Engineer: The target is a virion structural protein.
Target sequence: MAGRFESQLRGFGITALDKVDKIRRASVLELFKLVIYASPVDTGRLRGNWQTTINSPATAQIERTDANGGLALAEAMANLGGLLDVVWFTNNLPYAERIEYDGWSRQAPEGMVRKHVAQWRRIVEAKARALGR
Starting design: MEEEVEIPSNKKSISLAIGPKQAEELLTNSSNLDDTFEKLIEFLNEEEKKKKKKKKKKISKEAEKELKKKFHKVLKELLEEKKK
Every call of stronger or weaker binding here is read from predicted structures; none has been measured.

Engineer: Trial 1 is S13A. S13 sits in the loop just before the binder's first strand and touches the target's N92. Does S13A weaken or strengthen predicted binding to the target?

Analyst: Neither; the prediction holds steady, and the parent stays as it was. A13 still touches N92. The serine's hydroxyl apparently adds little here, since a small side chain without one keeps the same contact.

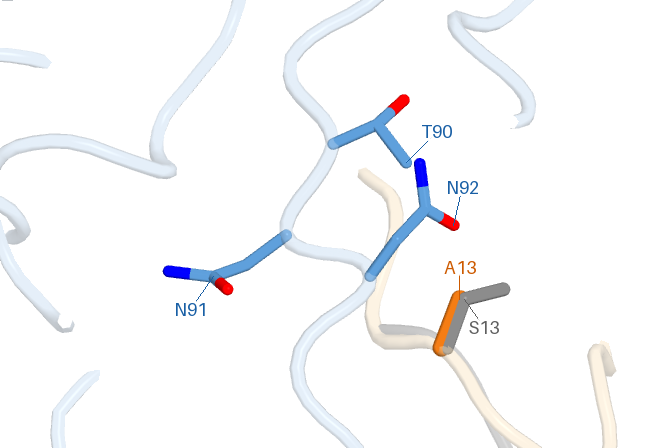
S13A, with the old side chain in gray, the new one in orange and the target's T90, N91 and N92 in blue. Here and below, any dashes link polar atoms that lie close in one sampled model; the text follows the consensus of the predictions, so the two can differ.

Engineer: Trial 2 is P20R/D35Q/K70E. P20, at the start of helix 1, rests against the target's L84. D35, on helix 2, grazes K19, and K70, on helix 3, grazes L9. After these edits, is the binder predicted to bind more or less avidly?

Analyst: Less avidly, by the prediction, so the parent is kept. The model no longer finds a placement it trusts, which leaves no new contacts to read. Q35 gives up a negative charge near the target's K19, and E70 reverses a charge. Either could hurt, as could R20, and the trial can't separate them.

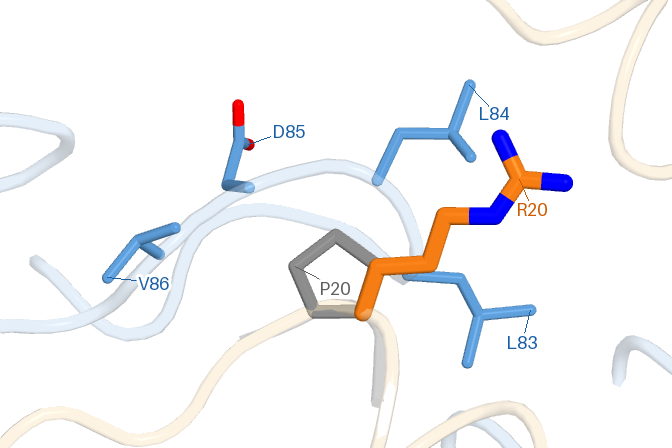
P20R, shown with the target's L83, L84, D85 and V86.

Engineer: Trial 3 is L40F/F43H, both on helix 2. L40 touches the target's L9 and F12; F43 touches Q8 and F12. Quick sanity check on the predicted effect: gain, loss, or wash?

Analyst: A predicted wash; the parent stands. F40 keeps L9 and F12 and adds F5 and Q8, while H43 keeps only F12. The larger ring at 40 may make up for the more polar, less extensive contact at 43, but the edits come as a pair.

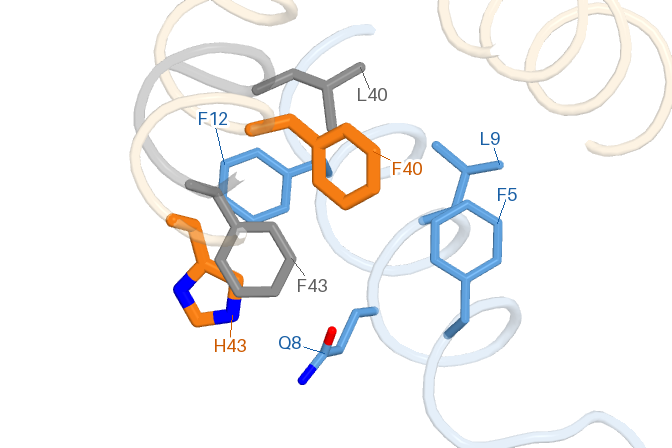
L40F and F43H, shown with the target's F5, Q8, L9 and F12.

Engineer: Trial 4 is S15M/I18F, on the first strand. S15 lies against the target's W88. I18 touches V28, F32 and W120, and its backbone hydrogen-bonds with V87. Classify the predicted effect on binding as increased, decreased, or unchanged.

Analyst: Unchanged, as predicted, so the parent remains. M15 adds P57 and T90 to W88, and F18 adds L31 while keeping the backbone bond with V87. Both spots seem to accept larger nonpolar side chains. Against that, the binder's K12 now comes close to the target's R98, and two like charges repel.

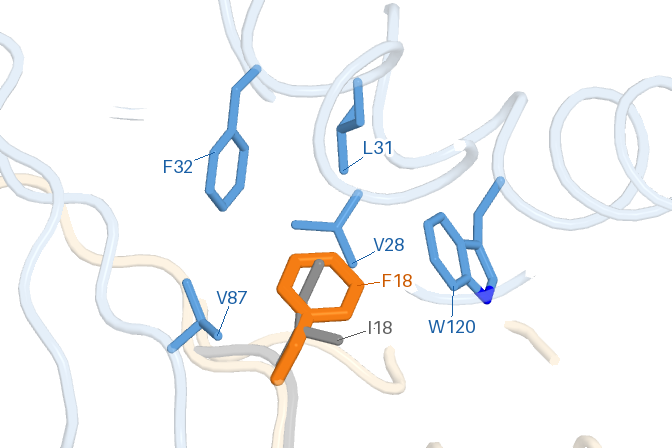
I18F, shown with the target's V28, L31, F32, V87 and W120.

Engineer: Trial 5 is K11F. K11 is in the loop before the first strand and has no steady contact with the target. Is K11F expected to be affinity-enhancing or affinity-reducing?

Analyst: Expected to be neither, and the parent is unchanged. F11 does reach the target's P94, a reasonable nonpolar partner for a ring. One new contact at the margin evidently isn't enough to move the prediction.

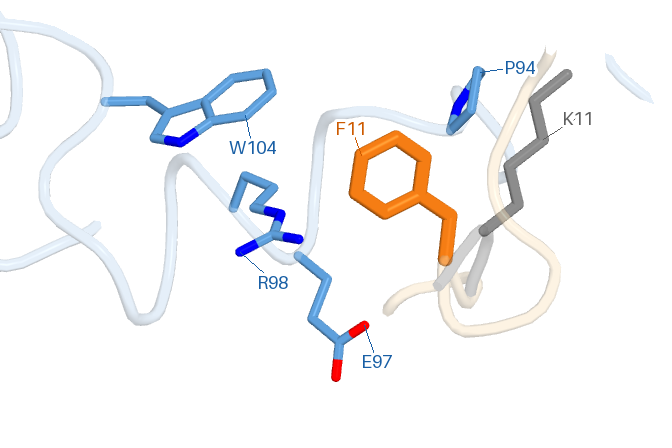
K11F, shown with the target's P94, E97, R98 and W104.

Engineer: Trial 6 is L27K/E81I. L27, on helix 1, sits against the target's L17 and V20. E81, on helix 3, forms a salt bridge with R10. Does the pair weaken or strengthen predicted binding?

Analyst: It weakens it, by the prediction, and the parent is kept. The modelled complex loses its dependable placement, so new contacts can't be read. K27 would bring a charge to a nonpolar patch, and I81 can't form the salt bridge to R10. Both are plausible causes, not separated here.

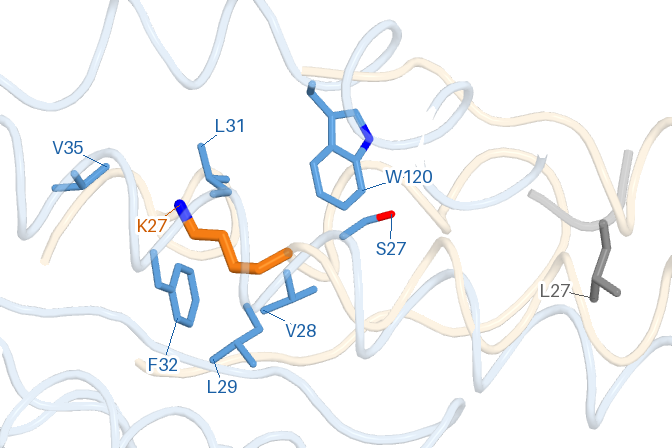
L27K, laid onto the earlier design's pose, with the target's S27, V28, L29, L31, F32, V35 and W120.

Engineer: Trial 7 is L26V/L75I. L26, on helix 1, touches the target's V20, R24 and V124. L75, on helix 3, touches G13 and L17. After these edits, is the binder predicted to bind more or less avidly?

Analyst: Apparently neither; predicted binding looks unchanged, and the parent stays. V26 holds V20 and V124 and trades R24 for I23. I75 holds L17 and trades G13 for A16. Nonpolar side chains replace nonpolar ones, which may be why a few contacts lost nearby do no visible harm.

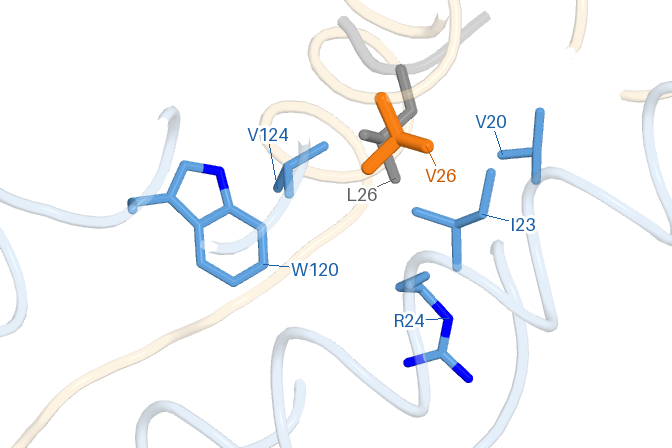
L26V, shown with the target's V20, I23, R24, W120 and V124.

Engineer: Trial 8 is D35G/L79S. D35 grazes the target's K19 from helix 2, and L79, on helix 3, touches L17 and L83. Quick sanity check on the predicted effect: gain, loss, or wash?

Analyst: A predicted loss; the parent stands. Again the model can't place the binder with confidence. S79 is small and polar where leucine met two leucines, and G35 has no charge to offer K19. This is the second losing trial to remove D35, though each time it has company.

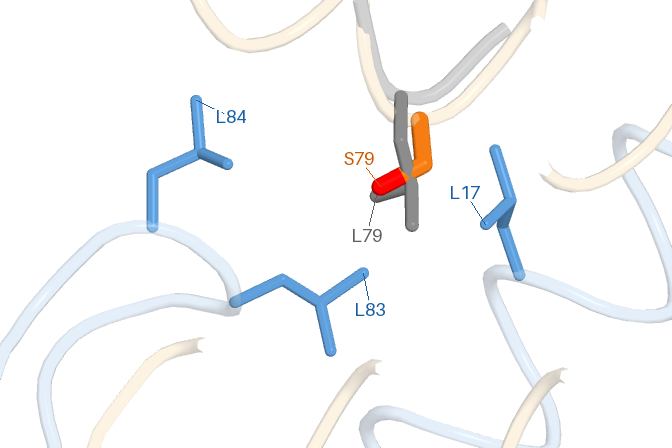
L79S, shown with the target's L17, L83 and L84.

Engineer: Trial 9 is A17E/Q22F. A17, on the first strand, touches the target's W88, and Q22, on helix 1, touches W120. Classify the predicted effect on binding as increased, decreased, or unchanged.

Analyst: Increased, by the prediction, so the parent now carries E17 and F22. E17 touches V86 as well as W88. F22 spreads over R24, S27, W120 and V124, where an aromatic ring offers far more nonpolar surface than glutamine. That is a likely contributor, but the two edits share the credit. Elsewhere, N32's backbone gains a hydrogen bond to K19, while I18 lets go of W120.

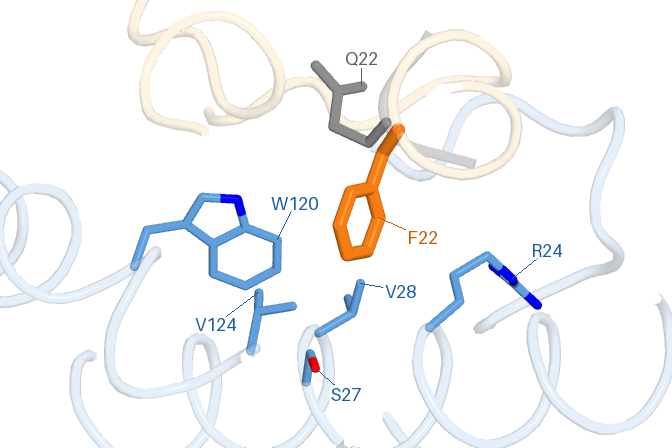
Q22F, shown with the target's R24, S27, V28, W120 and V124.

Engineer: Trial 10 is E17K/L44A/E48Y. E17 touches the target's V86 and W88. L44, on helix 2, touches F5, and E48, further along that helix, has no steady contact. Is the trio expected to be affinity-enhancing or affinity-reducing?

Analyst: Expected to be enhancing; the parent now has K17, A44 and Y48. Yet the direct contacts don't explain it. K17 touches the same two residues as E17, A44 only skims F5, and Y48 meets nothing on the target. Nearby, S15 gains a hydrogen bond to T90 and F43 reaches F5, perhaps covering for the lost leucine. No single edit can be credited.

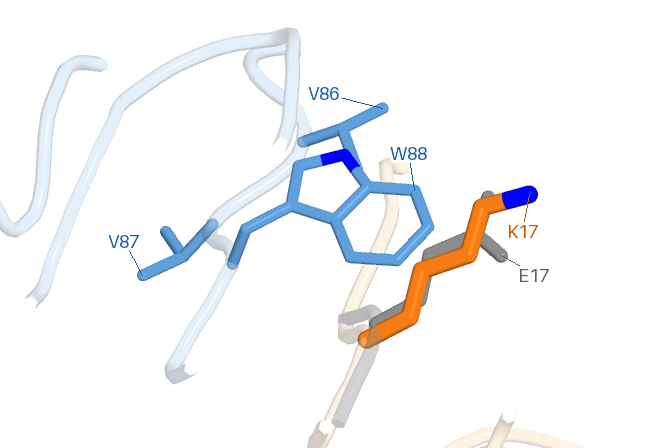
E17K, shown with the target's V86, V87 and W88.

Engineer: Trial 11 is L33Y. L33 is in the loop between helices 1 and 2, and in this parent it touches the target's A16. Does L33Y weaken or strengthen predicted binding?

Analyst: It strengthens it, by the prediction, and Y33 joins the parent. Y33 touches both A16 and V20, and D35 now forms a salt bridge with K19. The larger aromatic side chain probably covers more of this nonpolar patch. There are costs: N32's backbone bond to K19 and the salt bridge from E47 to the target's R4 both go. As a lone edit, this one earns its own credit.

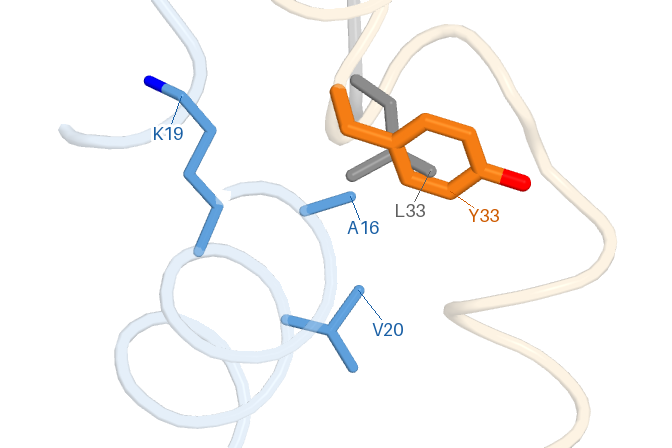
L33Y, shown with the target's A16, K19 and V20.

Engineer: Trial 12 is S9A/F71W. S9, in the loop before the first strand, skims the target's E97 and Y101. F71, on helix 3, touches L9, F12, G13 and A16. After these edits, is the binder predicted to bind more or less avidly?

Analyst: Less avidly, it's predicted, so the parent is kept. W71 holds F12, G13 and A16 but loses L9, and A9 has no steady contact. Tryptophan may be too bulky for a site that phenylalanine already fills, although S9A clouds the reading. S15 also loses its hydrogen bond to T90.

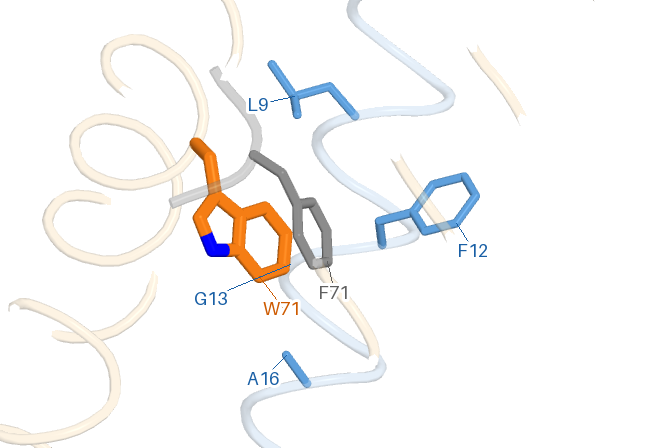
F71W, shown with the target's L9, F12, G13 and A16.

Engineer: Trial 13 is S15T/L16I/F43I. On the first strand, S15 touches the target's W88 and T90 and hydrogen-bonds to T90, while L16 touches L31, F32, F89 and V113 and pairs with F89 through its backbone. On helix 2, F43 touches F5, Q8 and F12. Quick sanity check on the predicted effect: gain, loss, or wash?

Analyst: A predicted loss, and a large one; the parent stands. T15 keeps W88 but loses T90, I16 drops only F32, and I43 drops F5. Those losses look modest beside so big a fall, so the contacts don't fully explain it, and the three edits can't be told apart.

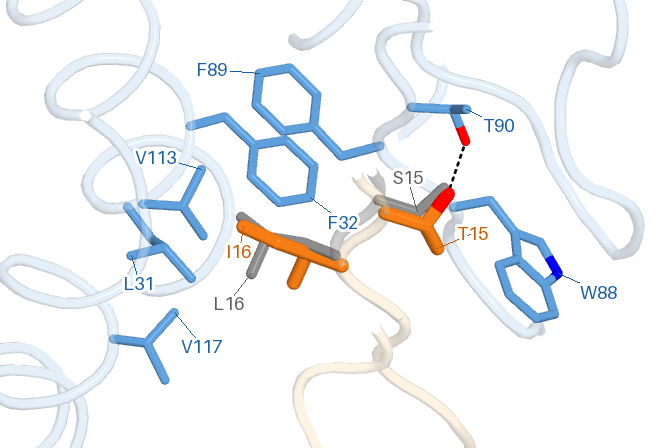
S15T and L16I, shown with the target's L31, F32, W88, F89, T90, V113 and V117.

Engineer: Trial 14 is I14L/E25D/K51F. I14, on the first strand, touches the target's A96, E100, Y101 and V113 and pairs with N91 through its backbone. E25 on helix 1 and K51 on helix 2 have no steady contacts. Classify the predicted effect on binding as increased, decreased, or unchanged.

Analyst: Unchanged, as predicted, and so is the parent. L14 keeps the backbone pairing and swaps Y101 for W50, one nonpolar side chain standing in for another. D25 still touches nothing, and F51 finds only the target's M1. S15 loses its bond to T90 here too, so that bond alone doesn't appear decisive.

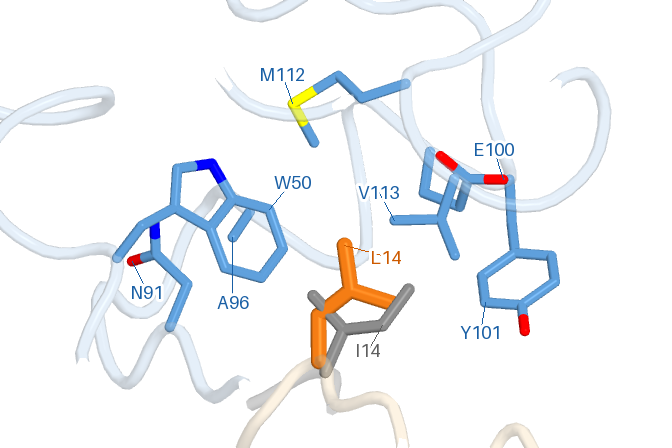
I14L, shown with the target's W50, N91, A96, E100, Y101, M112 and V113.

Engineer: Trial 15 is K39I/L40V, on helix 2. K39 brushes the target's F12, and L40 touches L9 and F12. Is the pair expected to be affinity-enhancing or affinity-reducing?

Analyst: Expected to be strongly reducing, so the parent is kept. The whole binder shifts in the model: I39 ends up at V113 and V40 at W88, far from their old partners. V5 also loses V117 and W120. Valine's smaller side chain may anchor less well against L9 and F12, but I39 could equally be pulling the pose away.

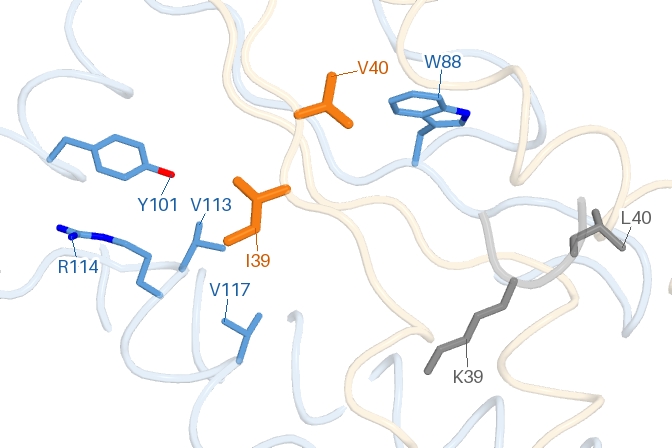
K39I and L40V, with the old binder laid onto the new pose and the target's W88, Y101, V113, R114 and V117.

Engineer: Trial 16 is K17I/K39R. K17 touches the target's V86 and W88, and K39 brushes F12. Does the pair weaken or strengthen predicted binding?

Analyst: Neither; the prediction is steady, and the parent stays. I17 keeps W88 but gives up V86, and R39 makes a firmer contact with F12. A positive charge at 17 doesn't seem essential, since W88 offers a nonpolar surface that isoleucine can also use.

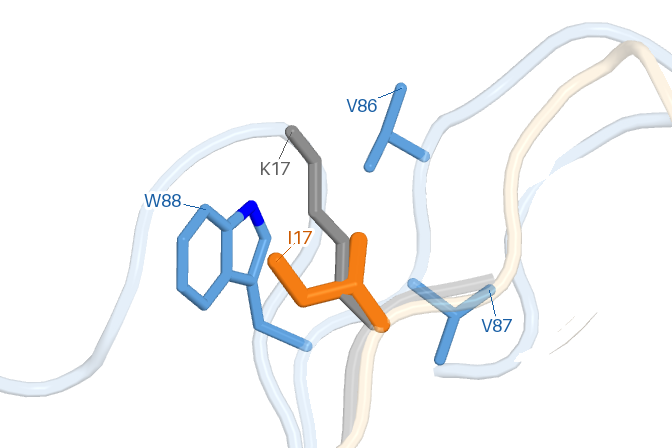
K17I, shown with the target's V86, V87 and W88.

Engineer: Trial 17 is E4R/P8Y, both in the loop leading to the first strand. E4 hydrogen-bonds to the target's W120, and P8 touches W88. After these edits, is the binder predicted to bind more or less avidly?

Analyst: Apparently neither; predicted binding looks unchanged, and the parent stands. R4 only skims W120, while Y8 keeps W88. The lost hydrogen bond may be offset by a new salt bridge between the binder's E47 and the target's own R4.

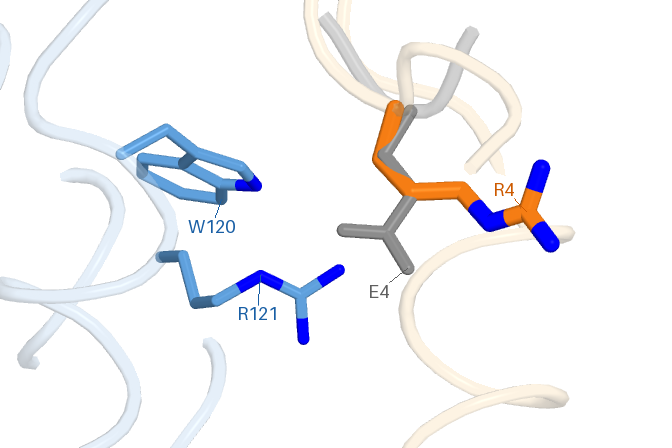
E4R, shown with the target's W120 and R121.

Engineer: That is the last trial. Which design comes out best?

Analyst: The parent from trial 11, predicted to bind far better than the start. It carries A17K, Q22F, L33Y, L44A and E48Y.
Final design: MEEEVEIPSNKKSISLKIGPKFAEELLTNSSNYDDTFEKLIEFANEEYKKKKKKKKKKISKEAEKELKKKFHKVLKELLEEKKK

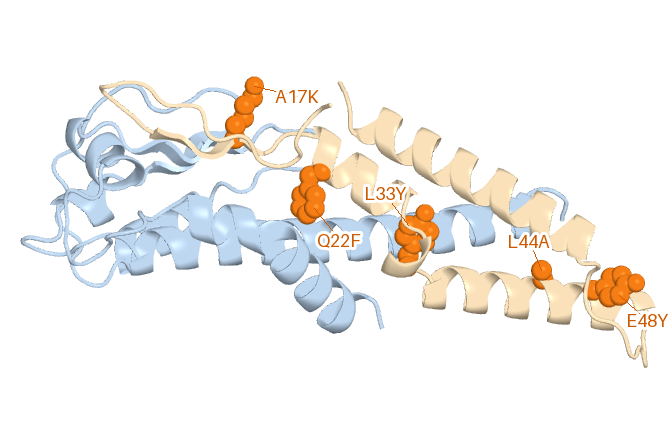
The whole final complex, with the target in pale blue, the binder in pale orange and the side chains that differ from the start as orange spheres.

Engineer: So what does this target want from a binder?

Analyst: The predictions favor a strand beside the target's own strand, with nonpolar side chains at 14, 16 and 18, whose backbones pair with N91, F89 and V87. Leucine at 14 and phenylalanine at 18 look tolerated; isoleucine at 16 appears only in a trio that fails badly. Position 17 is flexible, as glutamate, lysine and isoleucine all keep W88.

The helices want nonpolar side chains too. Phenylalanine at 22 suits the area around W120 and V124, and tyrosine at 33 suits A16 and V20, the clearest single gain. Leucines at 27 and 79 and phenylalanine at 71 look worth keeping, as do 26 and 75, where similar nonpolar swaps are tolerated. At 40, leucine or phenylalanine holds up, while valine appears only in the pair that shifts the pose.

Charge matters at the rim: D35 faces K19, E81 faces R10, and K70 faces E6 in the final design. Trials that remove or reverse these charges all do worse, though always alongside other edits.

What to avoid, then, is a charged or small polar side chain against the nonpolar patches, the loss of those rim charges, and extra bulk at 71. Contacts at the margin, as at 11 and 13, seem to matter little. Where edits came together, the blame stays shared until each is tried alone.